# Mutating a minibinder against an archaeal metallopeptidase

Our target is a metallopeptidase from Archaea: MVIAYEPAPDVKRRLVELIAEQGFANVDPSKIYCFRSRGSKSERILARIWSFPKIWQMALFMPPRYVIEVLSERYDKLSKERQDNVLIHELKHIPKKFSGGLRTHHKENPKHLQK

We start from this minibinder: MTLLEKLVRIVRELAASLNPSKAEIEQASKDQGFDLNAFEKFERFGKKYLPMIVENDDGDAAKLLIQLGDPSMASILIQRDDGSDPQVFNVADQ

The two are predicted to dock like this:
């Protein structure tokens, strides 16, 4: 099956709410784009985060941005609580500086690692 | 070859082309074991760009940000289908 992407405004709406509720003050929701995919060969991943590196931001005169993709075949079947946890997990990859880079999942802003 | 080494070969082949066709982009990807999931070609500030997303049969996905004519500008994001965190690599460091 060929993968298909489409905008996911339901995911965007929920993401904006979670940013406020969970205190992701570093995240600018207008710079997060949400998509739904169908036909990925992934058997384990529920969502993906796609970054936008600094040299590309400079080359294109574009600010930091992120794309969050939910993989419809598995994500859409989750309870709302589990869907929220998936989105929160992806938001945790966004650095405090909102730099367009990525943070590892198991590093959650220890105060001495702040730069 | 590692997953990253295969992706770097795609980048270097396509960055050497001034205007690769969709078929050429697909073939360069397939030669390294990847399906082409998405791509765009655009020009901005006098430079040509080719962002693309690829995926292999194991469900590993990658985003390749390519400047045509300058492979040292390229960036590769890898998301393996094994639960590991995504990683970003600059082709210039490879």
């Amino acid at each position: 099956m060929v993968i298909a992407y489409e905008p996911a405004p339901d995911v965007k709406r929920r993401l904006v709410e979670l940013i406020a509720e969970q205190g992701f003050a570093n995240v600018d929701p207008s710079k997060i784009y949400c998509f739904r995919s169908r036909g990925s060969k992934s058997e384990r991943i529920l969502a993906r985060i796609w970054s936008f590196p600094k040299i590309w931001q400079m080359a294109l005169f574009m600010p930091p941005r992120y794309v969050i993709e939910v993989l419809s075949e598995r994500y859409d079947k989750l309870s709302k609580e589990r869907q929220d946890n998936v989105l929160i997990h992806e938001l945790k990859h966004i650095p405090k500086k909102f730099s367009g880079g990525l943070r590892t999942h198991h590093k959650e802003n220890p105060k001495h690692l702040q730069k | 070859m590692t997953l990253l080494e295969k992706l770097v070969r795609i980048v270097r082949e396509l960055a050497a082309s001034l205007n690769p066709s969709k078929a050429e982009i697909e073939q360069a990807s397939k030669d390294q074991g990847f399906d082409l999931n998405a791509f765009e070609k655009f020009e901005r500030f006098g430079k040509k760009y080719l962002p693309m997303i690829v995926e292999n049969d194991d469900g590993d996905a990658a985003k390749l940000l390519i400047q045509l004519g300058d492979p040292s500008m390229a960036s590769i994001l890898i998301q393996r289908d094994d639960g590991s965190d995504p990683q970003v690599f600059n082709v210039a460091d490879q």

Every structure and binding verdict here comes from a computed prediction of the interface, not a measurement.

Mutant 1. With histidine in place of the binder's Glu55 and leucine in place of Met73, predicted binding is far weaker. Glu55 had a salt bridge to target Arg48 and hydrogen bonds to the target's Ser40, Lys41 and Ser42, while Met73 lay against target Ile55. The mutant cannot be placed reliably, and we cannot say which mutation is responsible. We keep the starting design.

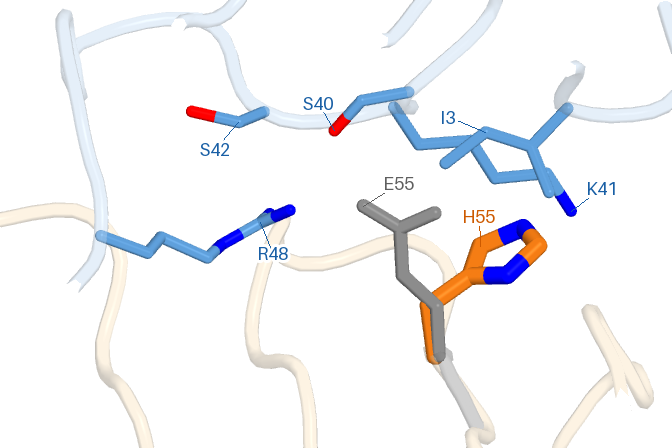
Histidine (orange) in place of Glu55 (gray), overlaid on the starting pose, with target Ser40, Lys41 and Arg48 (blue). Dashes in these pictures mark polar contacts in a single prediction; the text goes by what most predictions agree on, which may be fewer bonds.

Mutant 2. With lysine in place of Gly59 and methionine in place of Pro86, the modelled binder seems to bind far less strongly than the best design so far. Gly59 grazed target Lys41 and Arg48, and Pro86 rested on target His93 and Leu102. Lysine might be repelled by those positive neighbours, but with two mutations and no dependable structure, that is a guess. We keep neither.

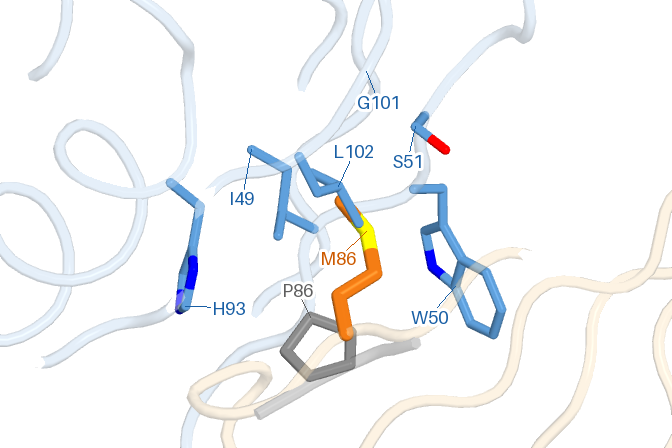
Methionine in place of Pro86, overlaid on the starting pose, with target His93 and Leu102.

Mutant 3. For glutamine in place of Asp82, we'd expect far weaker binding. This loop aspartate only brushed target Arg44, and the mutant's placement is uncertain, so the contacts don't explain the loss. Perhaps the negative charge matters, or the loop's shape. Asp82 stays.

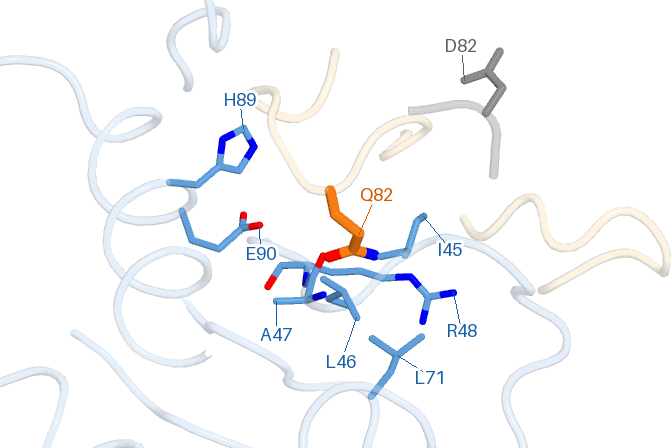
Glutamine in place of Asp82, overlaid on the starting pose, with target Ile45 and Arg48.

Mutant 4. With leucine in place of Lys63 and threonine in place of Ser75, the binder is predicted to bind more strongly. Leu63 still lies against target Trp50, though lysine's hydrogen bond to the backbone of target Ser51 goes. Where serine hardly reached, Thr75 presses on target Pro53 and hydrogen-bonds to target Trp56. Elsewhere, binder Gly59 gains a backbone hydrogen bond to target Arg48, and binder Gln79 meets Trp50. Either strand mutation could be helping, and we carry both forward.

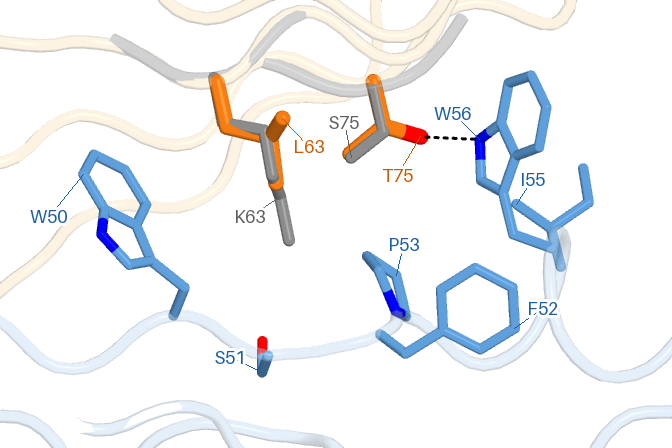
Leucine in place of Lys63 and threonine in place of Ser75, with target Trp50, Pro53 and Trp56.

Mutant 5. Methionine in place of Leu65 seems to strengthen computed binding over the best design so far. Leucine touched target Pro53 and Trp56; methionine keeps both and adds target Phe52, while binder Asn37 picks up target Tyr5. The longer, more flexible side chain probably fits this hydrophobic patch better. We keep Met65.

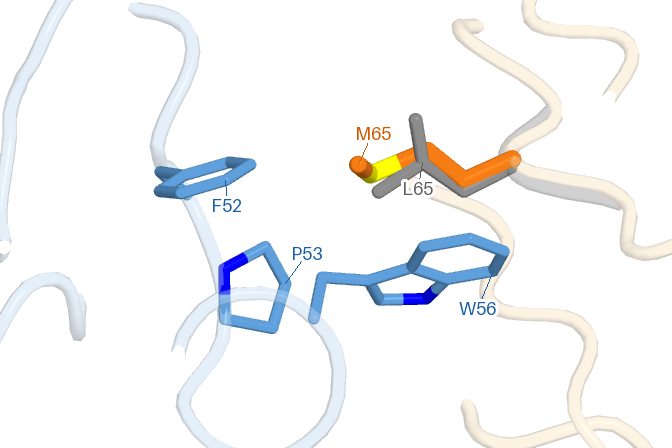
Methionine in place of Leu65, with target Phe52, Pro53 and Trp56.

Mutant 6. For serine in place of Glu55, we'd expect binding far weaker than that of the best design so far. Serine touches target Ile3 but gives up the salt bridge to target Arg48 and the hydrogen bonds along the target's Ser40 loop. Binder Asp35 also trades its salt bridge with target Lys41 for contact with target Met1. As mutant 1 hinted, glutamate's reach and charge appear important, and it stays.

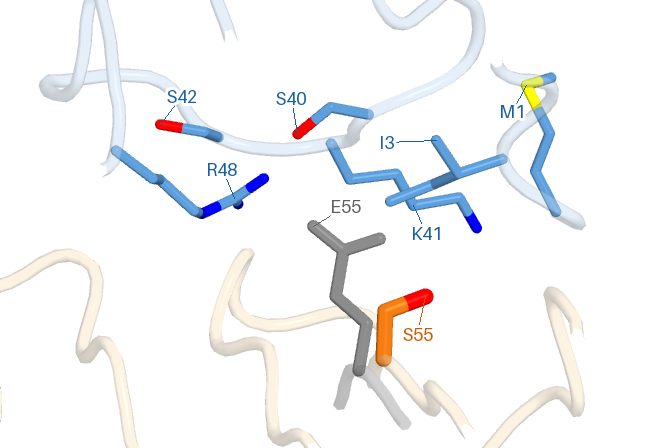
Serine in place of Glu55, with target Ile3, Ser40, Lys41 and Arg48.

Mutant 7. With glutamine in place of Phe42 and leucine in place of Phe45, predicted binding falls sharply. Both phenylalanines leaned on target Leu60, and Phe45 also met target Phe61. No trustworthy arrangement emerges for the mutant. Losing the rings plausibly strips hydrophobic cover from this patch, though we cannot divide the blame. We drop both mutations.

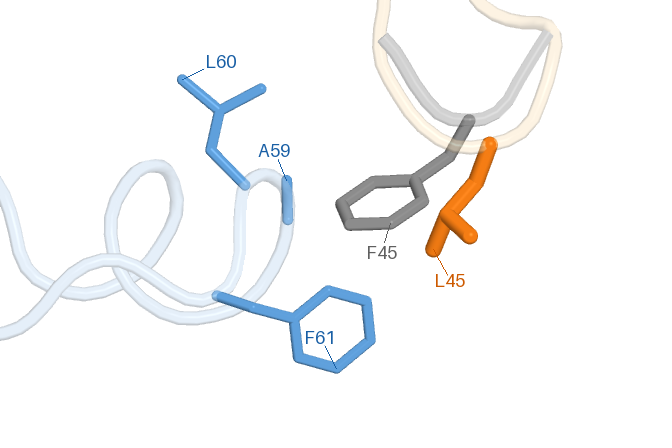
Leucine in place of Phe45, with target Ala59, Leu60 and Phe61.

Mutant 8. With valine in place of Phe45, the modelled binder seems to bind less strongly than the best design so far. Valine loses target Leu60 and only skims target Phe61. Being hydrophobic is apparently not enough, as this loop position also needs reach. Phe45 stays.

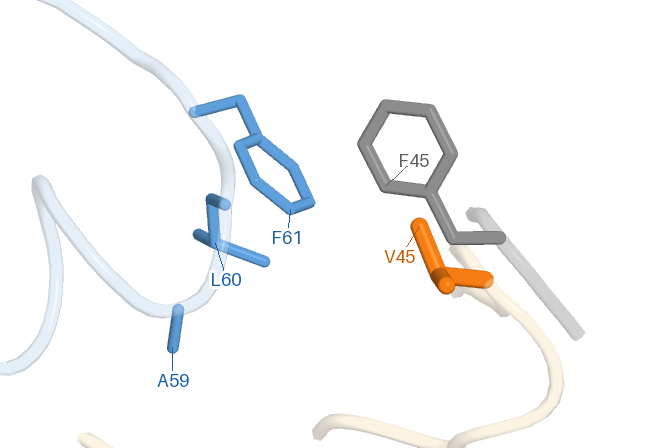
Valine in place of Phe45, with target Ala59, Leu60 and Phe61.

Mutant 9. For alanine in place of Met65, we'd expect much weaker binding. Alanine still touches target Pro53 and Trp56 but loses Phe52. Among other shifts, binder Phe42 and Pro51 come against target Trp56, and binder Thr75 loses its hydrogen bond to it. A methyl group probably leaves this space underfilled, so we retain methionine.

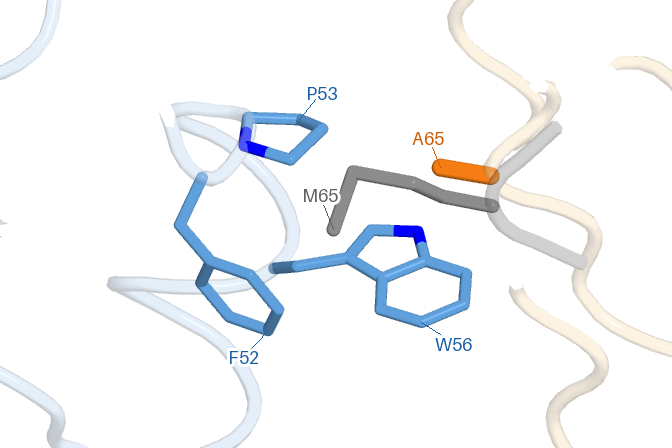
Alanine in place of Met65, with target Phe52, Pro53 and Trp56.

Mutant 10. With glutamine in place of Leu77, the binder is predicted to bind more strongly. Glutamine preserves leucine's packing against target Trp50 and Ser51 and adds hydrogen bonds to that serine's side chain and backbone. Some contacts lapse elsewhere, including binder Met65's with target Pro53. A polar residue may suit the polar groups of this target strand better than leucine does. We carry Gln77 forward.

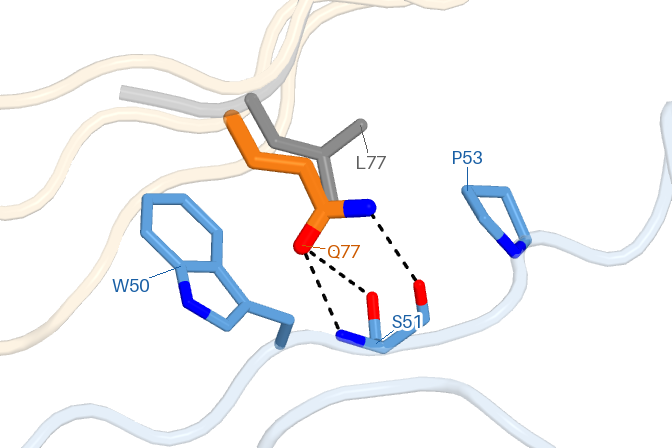
Glutamine in place of Leu77, with target Trp50, Ser51 and Pro53.

Mutant 11. Tryptophan in place of Met73 seems to weaken computed binding relative to the best design so far. The ring keeps methionine's contact with target Ile55 and adds Ala59, while binder Arg44 gains a hydrogen bond to the backbone of target Leu60. These gains don't explain the decline; the bulky ring may sit awkwardly in this loop. Met73 stays.

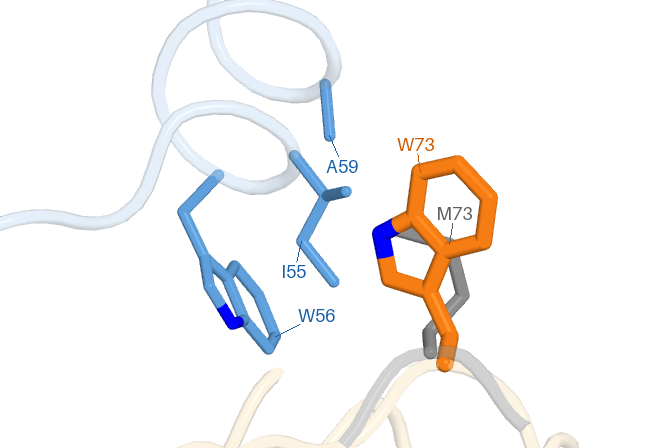
Tryptophan in place of Met73, with target Ile55, Trp56 and Ala59.

Mutant 12. For asparagine in place of Tyr49, we'd expect binding on par with the best design so far. Tyrosine touched target Trp56 and Leu60, whereas asparagine reaches only Trp56. Binder Met73 gains a backbone hydrogen bond to that tryptophan, which may compensate. With no clear advantage, we keep Tyr49.

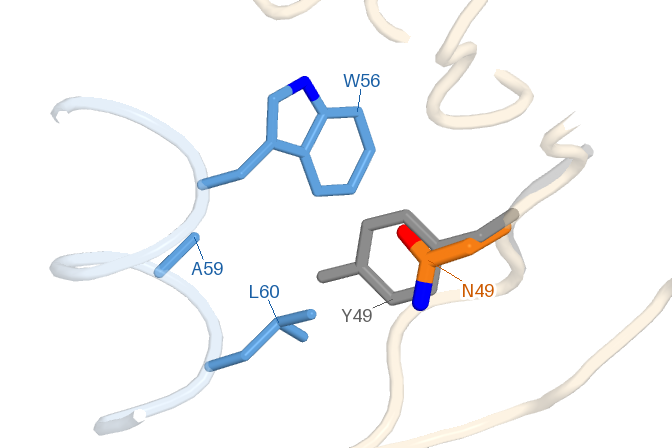
Asparagine in place of Tyr49, with target Trp56, Ala59 and Leu60.

Mutant 13. With serine in place of Ala61 and glutamate in place of Asp85, predicted binding is about as strong as before. Serine sits against target Arg48 and Trp50, as alanine did. Glutamate still touches target His105 but loses target His93, Thr104 and aspartate's hydrogen bonds to the target backbone. Those contacts may be dispensable, unless serine offsets their loss. We adopt neither mutation.

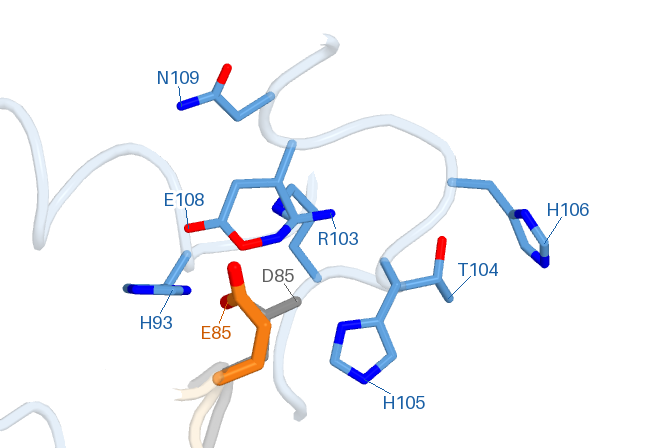
Glutamate in place of Asp85, with target His93, Thr104, His105 and His106.

Mutant 14. With serine in place of Gln77, the modelled binder seems to bind about as strongly as the best design so far. Serine keeps target Trp50 but loses all contact with target Ser51. So glutamine's hydrogen bonds are unlikely to be the whole story of mutant 10; simply exchanging leucine for something polar may matter more. Gln77 stays.

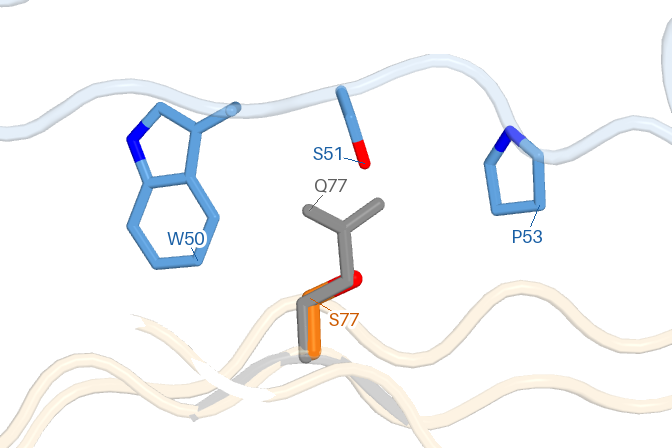
Serine in place of Gln77, with target Trp50, Ser51 and Pro53.

Mutant 15. For serine in place of Leu63, we'd expect roughly unchanged binding. Both residues touch target Trp50, so leucine's bulk looks unnecessary, and mutant 4 may owe more to removing lysine or adding threonine. Binder Met65 also loses target Phe52, suggesting that this contact alone does not explain methionine's advantage. We keep Leu63.

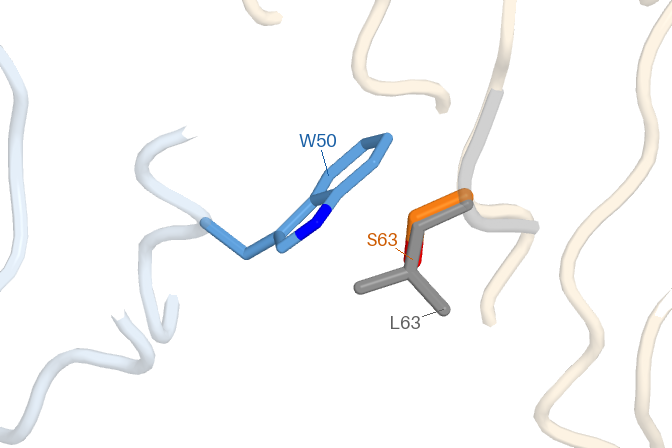
Serine in place of Leu63, with target Trp50.

Mutant 16. With tyrosine in place of Asn37, the binder is predicted to bind more weakly. Tyrosine keeps asparagine's contact with target Ile3 and adds target Tyr5, but binder Glu55 loses its hydrogen bond to the backbone of target Ser42. Mutant 13 lost that bond at no clear cost, so the contacts leave this result unexplained. Asn37 stays.

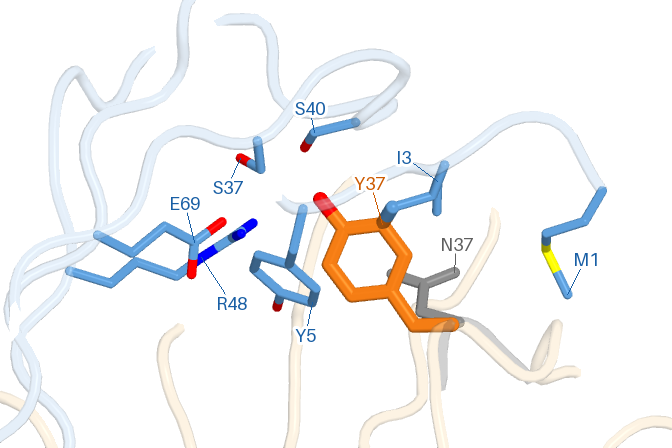
Tyrosine in place of Asn37, with target Ile3, Tyr5 and Ser40.

The best design overall is mutant 10, which carries Leu63, Met65, Thr75 and Gln77 and is predicted to bind far more strongly than the starting design: MTLLEKLVRIVRELAASLNPSKAEIEQASKDQGFDLNAFEKFERFGKKYLPMIVENDDGDAALLMIQLGDPSMATIQIQRDDGSDPQVFNVADQ

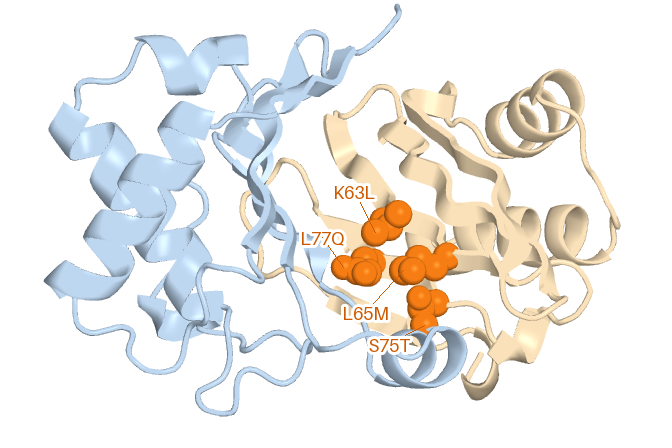
The final complex, with the target pale blue, the binder pale orange and side chains that differ from the start as orange spheres.

So what does this target want? The predictions favor glutamate at binder position 55, facing the target's Ser40 loop and Arg48, and aspartate at binder position 82. Across the target's hydrophobic surface from Phe52 to Phe61, they favor a flexible methionine at binder position 65 and phenylalanine at 45, and perhaps at 42. Beside target Ser51, they prefer a polar residue at binder position 77, either glutamine or serine. Threonine at 75 is favored together with leucine or serine at 63, while position 49, and 61 and 85 as a pair, tolerate the alternatives tried.

The predictions argue against shrinking binder residues 45, 55 or 65, and against large aromatic rings at 37 or 73, where added contacts come with weaker expected binding.